User: A methionine sits on a loop beside the helices of my target site, on holo-[acyl-carrier-protein] synthase from Hydrogenobaculum sp. How does my antibody Fv meet it?

Target: MLGIDIIKNIRIAKALERFGYHFLNRVYTEYEINLCKMNVECLSGRFAAKEASIKAFSFLSIRRFSFRDFEVVKSKNGIPELRIKDAYINDFLKAQKLKPFISISHEKEFSVAVCYITKEERIC

Starting design: VH: QVQLVQSGAEVKKPGASVKVSCKAFGYTSTNLAIHWVRQAPGQGLEWVGWIAIGIGLTNYAQKFQGRVTMTRDTSISTAYMELSRLRSDDTAVYYCARFSFLTKALDIWGQGTMVTVSS VL: DIQMTQSPSSVSASVGDRVTIACRASESIDDDLNWYQQRPGKAPQLLIYAADTLESGVPSRFSGSGSGTDFTLTINSLQPEDFATYYCQQSYSVDFTFGGGTKLEIK

Co-folded model of the target and the binder:
Amino acid sequence: MLGIDIIKNIRIAKALERFGYHFLNRVYTEYEINLCKMNVECLSGRFAAKEASIKAFSFLSIRRFSFRDFEVVKSKNGIPELRIKDAYINDFLKAQKLKPFISISHEKEFSVAVCYITKEERIC
Amino acid sequence: QVQLVQSGAEVKKPGASVKVSCKAFGYTSTNLAIHWVRQAPGQGLEWVGWIAIGIGLTNYAQKFQGRVTMTRDTSISTAYMELSRLRSDDTAVYYCARFSFLTKALDIWGQGTMVTVSS
Amino acid sequence: DIQMTQSPSSVSASVGDRVTIACRASESIDDDLNWYQQRPGKAPQLLIYAADTLESGVPSRFSGSGSGTDFTLTINSLQPEDFATYYCQQSYSVDFTFGGGTKLEIK
């Protein structure tokens, strides 16, 4: 199950300029806001990752997902990781032995992200 | 258009504190990132820090860490900067300025507030 | 902290002259470099952002260039209202820093 999203970083800049914290609070968790410190590229990458995750998770046909169902955290190695905020969805993933993975790439104008949901293997 | 209006001039003694206000006008309901920049007489511009009014997140220049506190009142679109344990070398004009996420620059400035610290 | 070094600290010029002001960053800041104009007794005003983009209402005689660490502000055909102090400022970091300023005086 695969989702991909690409976004122009200026879309996030425009949303911040026009809607301020209303935009931030609708899309991002407090952890993500504190991590990015209002940096547009950081926020754009996480926006793309959340969109990709919404698309990938739609294949499960469980329910509609929103941005705040997902949280993009940094691992101890500084690598972005997806955290699921909904306990039922976490329980479903565990029961089905499914694990989501994300990857994020940036450049000056664009952010792109992938979310891939696959079966857990005994190696991992 | 957005306009920033600051509180009036202040005269303080060393060791006191000062609190400067910066009110935003012409903005409809969005959060503002307000920066504070000071300028001692005859000197250049010095960045003090910023506050995101809606969420209250702050970031201070290391030089001011422990002496500066930035707060806000979202109901009146006002940011505040408080500087404690004042010294004579804190005498400066203190500006507030709006950060634009589109330009990554300080595109709107308040008129400045003169703070004089003298015995 | 990213240090911003401006040169010269002052320059004397005549109306109609061409003036160039330099700004150097201690590390690469991409094109996240802004220029401000401050007239005597006034607040600074944004002149140029993203190294080379003029703010709305800024006359075309102003131009900016550079990326990485080395940046310039150029004023072609100076006018009487251009005699002011000019500051560069980096917005690459969340901790902003200004250059020391360049005072442009009438000869």
């Amino acid at each position: 199950m695969l989702g991909i999203d690409i976004i122009k970083n200026i879309r996030i800049a425009k949303a911040l300029e026009r809607f301020g914290y209303h935009f931030l609070n609708r899309v991002y968790t407090e952890y993500e806001i504190n991590l990015c410190k209002m940096n547009v590229e950081c926020l754009s990458g996480r926006f793309a990752a959340k969109e990709a995750s919404i698309k990938a998770f739609s294949f499960l046909s469980i329910r509609r997902f929103s941005f705040r169902d997902f949280e993009v955290v940094k691992s101890k190695n500084g690598i972005p990781e997806l955290r699921i905020k909904d306990a039922y969805i976490n329980d479903f993933l565990k029961a089905q032995k499914l694990k989501p993975f994300i990857s994020i790439s940036h450049e000056k104008e664009f952010s792109v992200a992938v979310c891939y949901i696959t079966k857990e293997e005994r190696i991992c | 258009q957005v306009q920033l209006v600051q509180s009036g001039a202040e005269v303080k003694k060393p060791g006191a504190s000062v609190k400067v206000s910066c009110k935003a006008f012409g903005y409809t309901s969005t959060n503002l990132a307000i920066h504070w920049v000071r300028q001692a007489p005859g000197q250049g511009l010095e960045w003090v820090g910023w506050i995101a009014i809606g969420i209250g997140l702050t970031n201070y220049a290391q030089k001011f860490q422990g002496r500066v506190t930035m707060t806000r009142d979202t109901s009146i679109s006002t940011a505040y900067m408080e500087l404690s344990r004042l010294r004579s070398d804190d005498t400066a004009v203190y500006y507030c300025a709006r950060f634009s996420f589109l330009t990554k620059a300080l595109d709107i400035w308040g008129q400045g507030t003169m703070v004089t610290v003298s015995s | 902290d990213i240090q911003m070094t401006q040169s010269p600290s002052s320059v004397s010029a005549s109306v109609g002259d061409r003036v160039t002001i330099a700004c150097r960053a201690s590390e690469s800041i991409d094109d996240d470099l802004n220029w401000y104009q401050q007239r005597p007794g006034k607040a600074p005003q944004l002149l140029i952002y993203a190294a080379d983009t003029l703010e709305s209402g800024v006359p075309s005689r102003f131009s900016g260039s550079g990326s990485g660490t080395d940046f310039t502000l150029t004023i072609n055909s100076l006018q009487p209202e251009d005699f002011a102090t000019y500051y560069c400022q980096q917005s690459y970091s969340v901790d902003f820093t200004f250059g020391g300023g360049t005072k442009l005086e009438i000869k």

Expert: The structures and binding effects here are all inferred by computation, not measured. Numbering is sequential along each chain; binder residues are marked heavy or light, and the rest are the target's.

That methionine, M38, lies against heavy W50 and heavy F101, which also reaches A13, L16 and V40. Heavy R98 and heavy S100 make polar contacts with E17, while light D31 and light D32 pair with K108. Each trial is compared with the parent, the best design so far.

User: Is binding preserved, improved or reduced following heavy T30D/S100N with light V94N?

Expert: Greatly reduced, by prediction. In the parent, heavy S100 hydrogen-bonds to E17, light V94 rests on K37, and heavy T30 has no lasting contact. The variant cannot be placed reliably, so no single swap can be blamed.

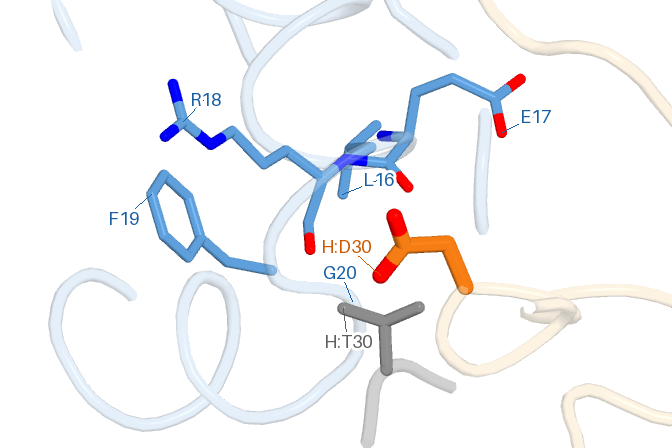
Heavy T30D near target L16 to G20, with the old side chain gray, the new one orange and target residues blue. Dashes in these pictures mark polar contacts in a single prediction; the text goes by what most predictions agree on, which may be fewer bonds.

User: Does heavy N31Q/I55H/R98N help or hurt?

Expert: Neither, in the prediction, so the parent stays. Heavy H55 keeps the Y21 contact, adds I33 and hydrogen-bonds to E30. Heavy N98 gives up the salt bridge to E17, and heavy Q31 only grazes the region around G20. Gains and losses may cancel.

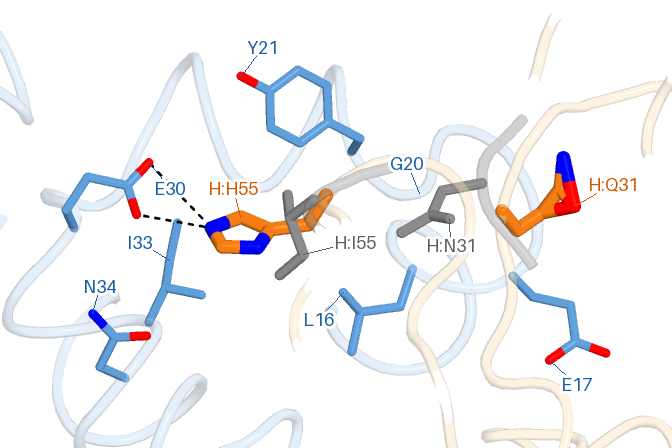
Heavy N31Q/I55H with target E17, G20, Y21, E30 and I33.

User: How should heavy A52F/G54L/L102Y rank against the parent?

Expert: Far below it in predicted binding. The parent's heavy L102 lies against A13, K14 and E17, while heavy A52 and heavy G54 skim M38 and Y21 respectively. Every swap adds bulk, so crowding is plausible, but there is no dependable structure to show it.

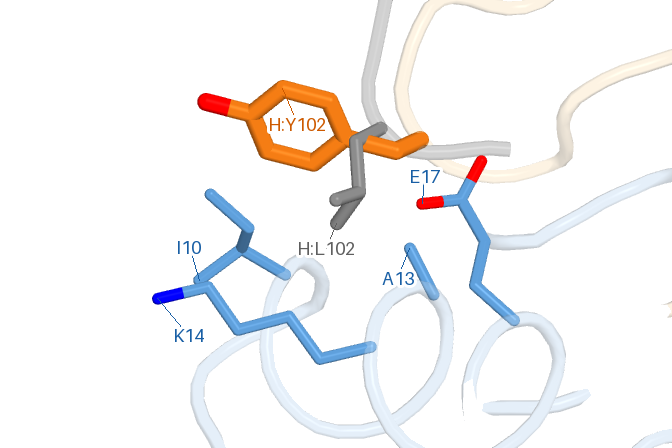
Heavy L102Y with target I10, A13, K14 and E17.

User: What would you anticipate from heavy Y27N/N31F/F101I?

Expert: A steep decline in computed binding. The swaps replace heavy Y27, which bonds to the E17 backbone, heavy N31 against G20, and the heavy F101 ring among A13, L16, M38 and V40. Isoleucine may fill that hydrophobic patch poorly, though the new contacts are uncertain and the other swaps could matter too.

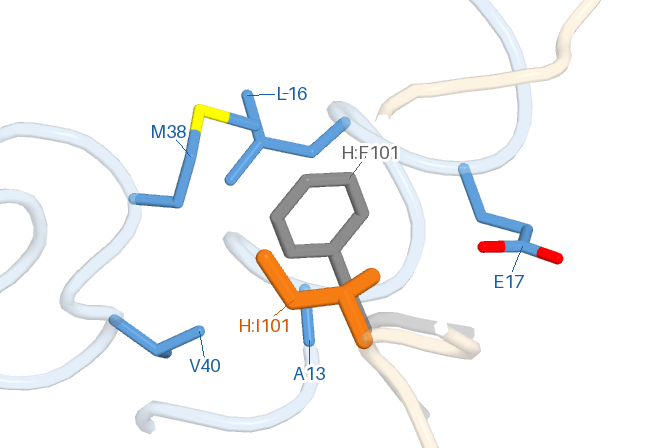
Heavy F101I with target A13, L16, E17, M38 and V40.

User: Is binding preserved, improved or reduced after heavy T30L/S100K with light D32E?

Expert: Sharply reduced, the prediction says, with no trustworthy arrangement of the complex. Lysine might seem a natural partner for E17, but it is much longer than heavy S100 and may not fit. Lengthening light D32 could also disturb its salt bridge with K108.

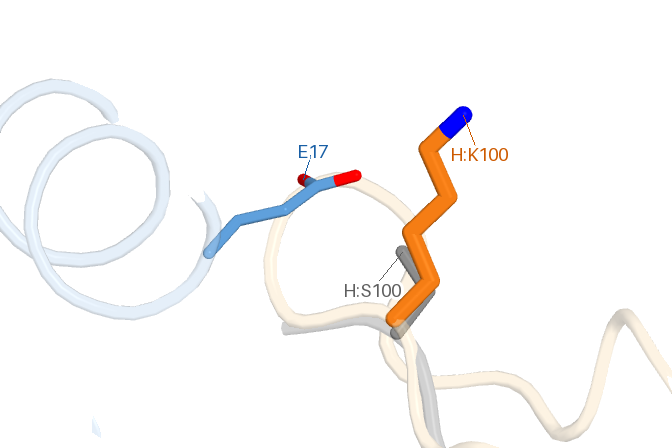
Heavy S100K beside target E17.

User: Does heavy A33L/S100T with light V94N help or hurt?

Expert: It is predicted to help slightly, and becomes the parent. Heavy L33 reaches M38, where alanine has no steady contact, and light N94 still meets K37. Heavy T100 loses the hydrogen bond to E17 and heavy R98 its salt bridge, while heavy K104 pairs with E41. Extra hydrophobic cover for M38 may help offset those losses.

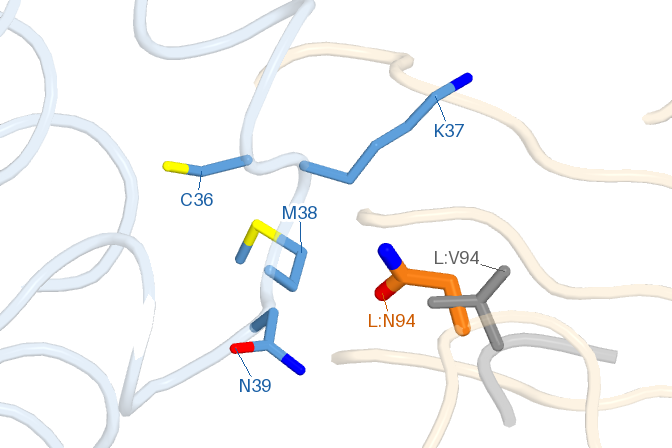
Light V94N with target C36, K37, M38 and N39.

User: Where does heavy T30N/N31T rank?

Expert: Level with the parent in modelled binding, so it is set aside. Heavy N30 gains a hydrogen bond to the Y21 backbone. Heavy T31 stays against G20 and bonds to the backbone of L16 instead of E17. Elsewhere, heavy K104 loses its salt bridge to E41.

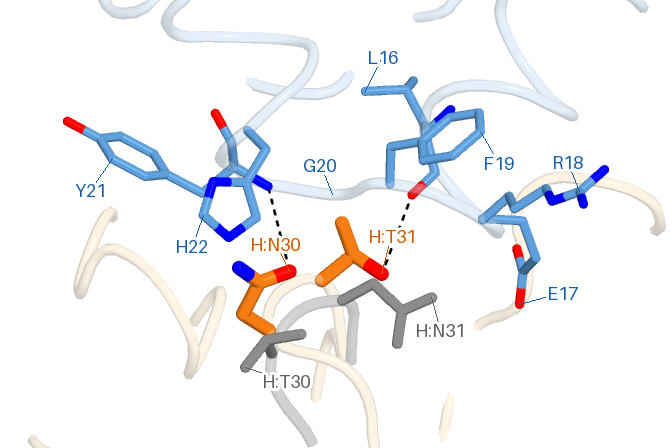
Heavy T30N/N31T along target L16 to H22.

User: What outcome would you expect from heavy T30N/F101Y?

Expert: A slight predicted improvement, and both swaps carry forward. Heavy Y101 retains the phenylalanine's contacts and also leans on E17, while heavy N30, like the threonine, only brushes Y21. Tyrosine plausibly suits a hydrophobic patch with a polar rim, although its effect is not isolated.

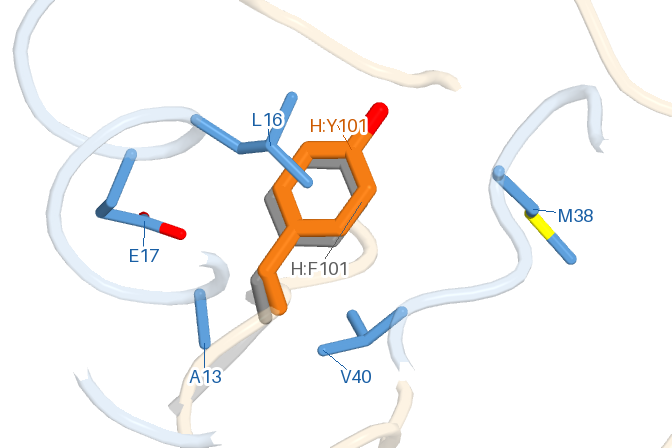
Heavy F101Y with target A13, L16, E17, M38 and V40.

User: Does heavy L102V/K104I preserve, improve or reduce binding?

Expert: It reduces predicted binding severely, leaving the Fv's placement uncertain. The parent's heavy L102 covers A13, K14 and E17, and the shorter valine may not reach that helix face. Heavy K104 has no stable contact in this parent, but a branched isoleucine could reshape the loop.

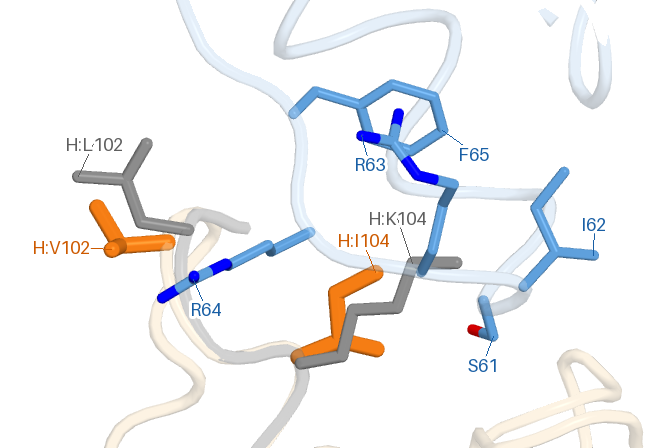
Heavy L102V/K104I near target S61 to F65, with the old binder overlaid on the new pose.

User: Does heavy G54F with light D31E/F96K help or hurt?

Expert: It hurts, as modelled. Heavy F54 settles against Y21 and light E31 keeps the K108 salt bridge. However, light K96 lacks the phenylalanine's contact with M38, and heavy L33 loses M38 too. Uncovering the methionine or bringing a charge near it may be the cost.

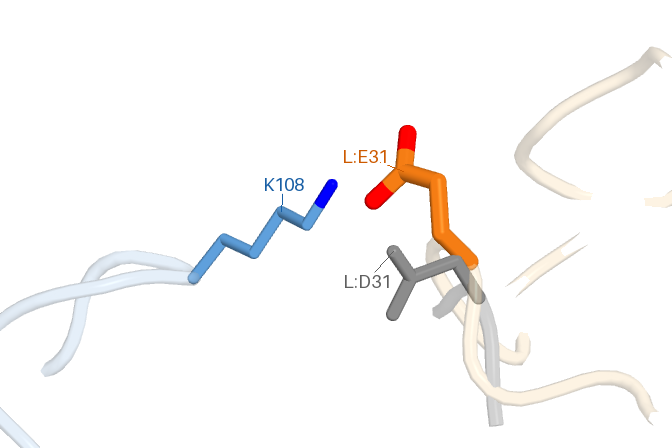
Light D31E beside target K108.

User: How does heavy N31T with light Y92D/F96L rank against the parent?

Expert: Slightly above it in predicted binding, making it the new parent. Heavy T31 bonds to the L16 backbone and touches G20 and M38, and heavy L57 also reaches M38. Light D92 loses a backbone hydrogen bond to N39, and light L96 loses M38. The light F96 ring thus seems dispensable, perhaps because heavy residues take over.

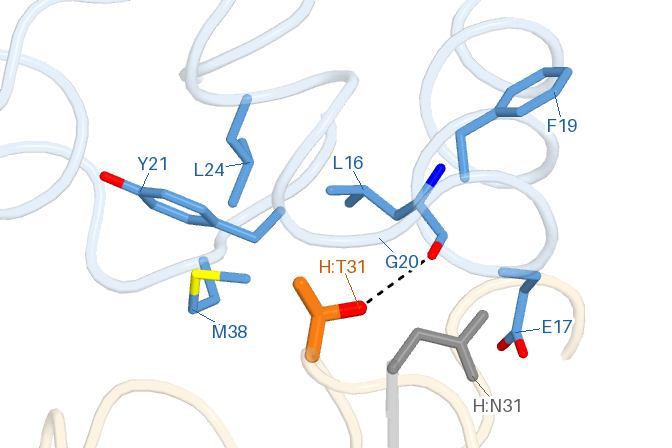
Heavy N31T with target L16, E17, G20 and M38.

User: What would you anticipate for heavy N30S/I55P with light D30S?

Expert: A slight decline in computed binding. Heavy S30 keeps the bond to the Y21 backbone, heavy P55 still meets Y21, and light S30 remains marginal to K108. Heavy L33 and heavy L57 both leave M38 as heavy A52 moves in, possibly because proline alters its loop.

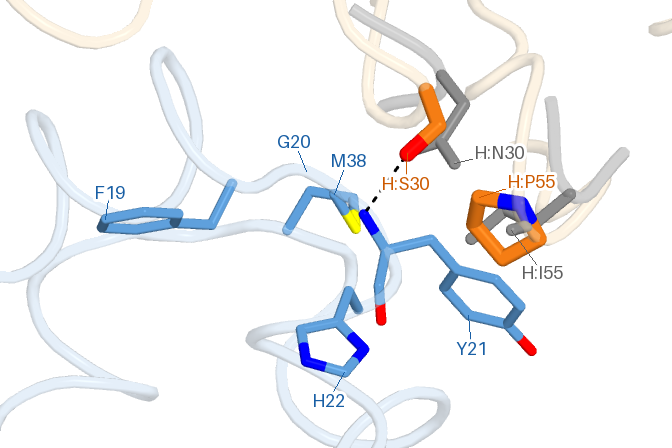
Heavy N30S/I55P with target G20, Y21, H22 and M38.

User: Is binding preserved, improved or reduced following heavy N30I/T31I?

Expert: Preserved, by prediction, and the parent stays. Isoleucine side chains cannot make the hydrogen bonds to the Y21 and L16 backbones. Instead, heavy I30 lies against F19 and G20, and heavy L32 picks up L16, G20 and Y21, which may compensate.

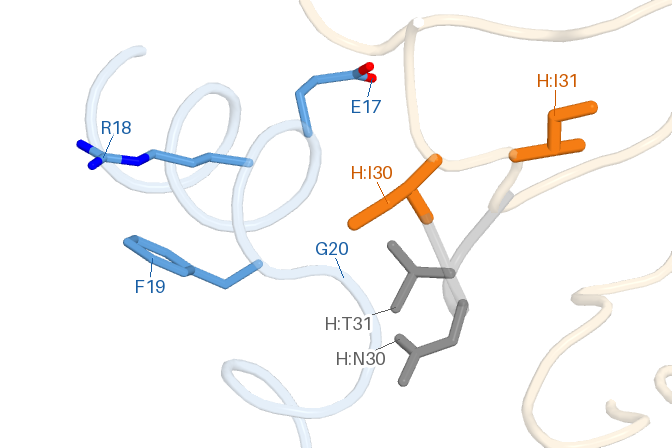
Heavy N30I/T31I near target E17 to G20, with the old binder overlaid on the new pose.

User: Does heavy I55Y alone help or hurt?

Expert: Neither, as computed, so it is not kept. The tyrosine extends beyond Y21 to L24, I33 and M38 and hydrogen-bonds to N25. Meanwhile, heavy T31 loses its hold on L16 and G20, and heavy N30 shifts toward E17. A wider footprint for one residue need not improve the whole interface.

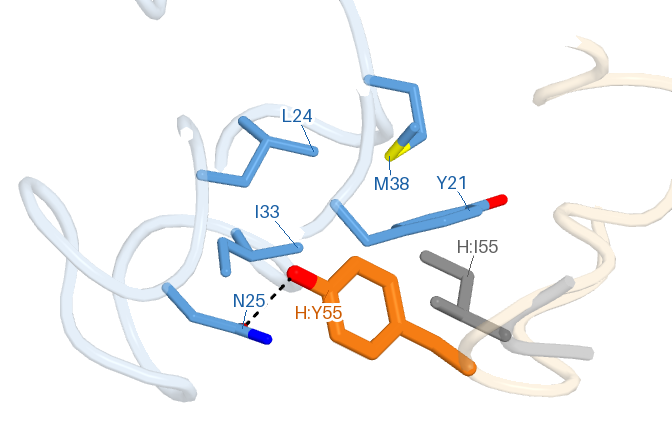
Heavy I55Y with target Y21, L24, N25, I33 and M38.

User: How should light D31N be ranked?

Expert: Level with the parent in predicted binding, so the aspartate stays. Asparagine still lies against K108 and replaces the salt bridge with a hydrogen bond. This suggests that a neutral polar partner is enough here.

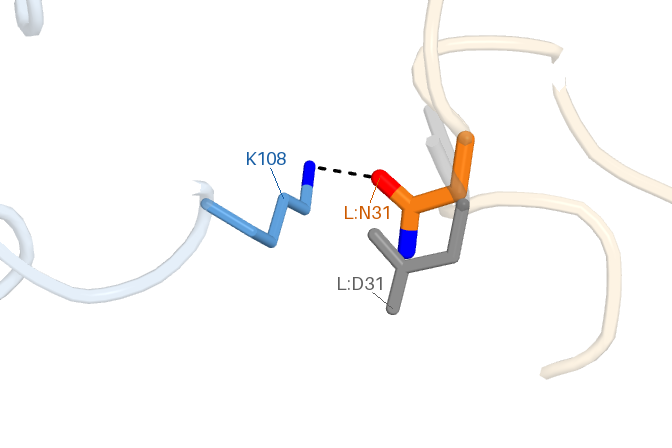
Light D31N beside target K108.

User: What do you expect from heavy T58E/Y101E/L102K?

Expert: A large predicted decline, with no credible bound arrangement. Heavy T58 has no regular contact, but heavy Y101 and heavy L102 cover the largely nonpolar surface around A13. Burying charges there would mean stripping away their water, a likely penalty.

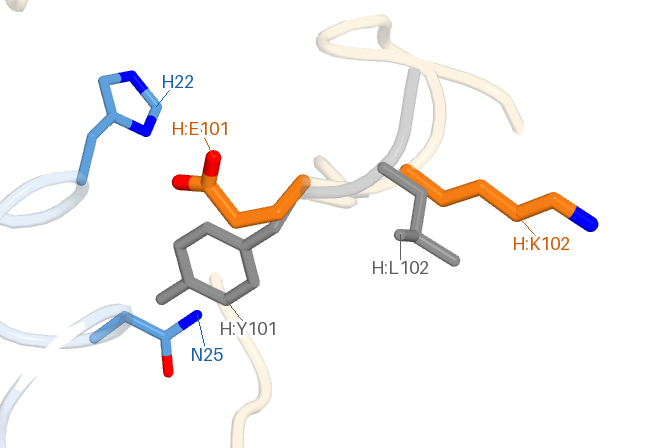
Heavy Y101E/L102K near target H22 and N25, with the old binder overlaid on the new pose.

User: Is binding preserved, improved or reduced with heavy T28N?

Expert: Improved, according to the prediction, and the swap is kept. Neither threonine nor asparagine holds a steady contact with the target. Heavy N30 loses its bond to the Y21 backbone, and heavy T31 loses its L16 bond and M38 contact. The contacts do not explain this gain.

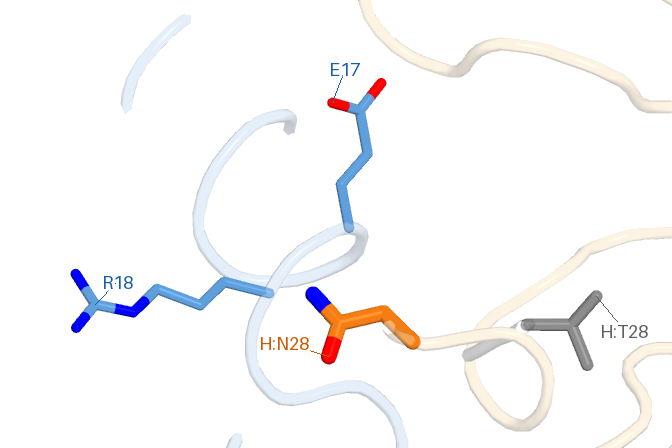
Heavy T28N near target E17 and R18.

User: Which design is best overall?

Expert: The one carrying heavy T28N/T30N/N31T/A33L/S100T/F101Y and light Y92D/V94N/F96L. Its predicted binding is far better than the starting design's, with moderate confidence in the modelled interface.

Final design: VH: QVQLVQSGAEVKKPGASVKVSCKAFGYNSNTLLIHWVRQAPGQGLEWVGWIAIGIGLTNYAQKFQGRVTMTRDTSISTAYMELSRLRSDDTAVYYCARFTYLTKALDIWGQGTMVTVSS VL: DIQMTQSPSSVSASVGDRVTIACRASESIDDDLNWYQQRPGKAPQLLIYAADTLESGVPSRFSGSGSGTDFTLTINSLQPEDFATYYCQQSDSNDLTFGGGTKLEIK

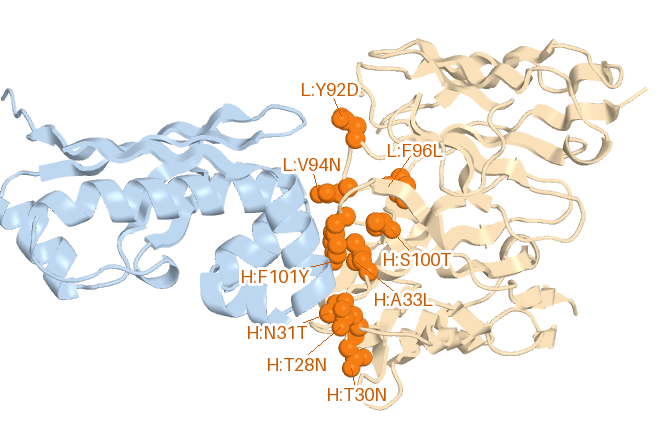
The whole final complex, with the target pale blue, the binder pale orange and side chains that differ from the start as orange spheres.

User: What does this target want from a binder?

Expert: The predictions favor a hydrophobic center: an aromatic ring at heavy 101 against A13, L16, M38 and V40, and leucine at heavy 102 against I10 and A13. Heavy W50 and heavy L57 add nonpolar cover for M38.

At the rim, they favor heavy T31 against E17 and G20, heavy K104 opposite E41, and an acidic or neutral polar side chain at light 31 for K108. Heavy 55 meets Y21, with isoleucine and tyrosine faring alike. Asparagine at heavy 28 is the only gain traced to a single swap, for reasons unclear.

They disfavor variants that shrink or charge heavy 101 and heavy 102, add bulk at heavy 52, heavy 54 or heavy 102, or put something larger than threonine at heavy 100. Those warnings come from combined swaps, so each position's share is uncertain.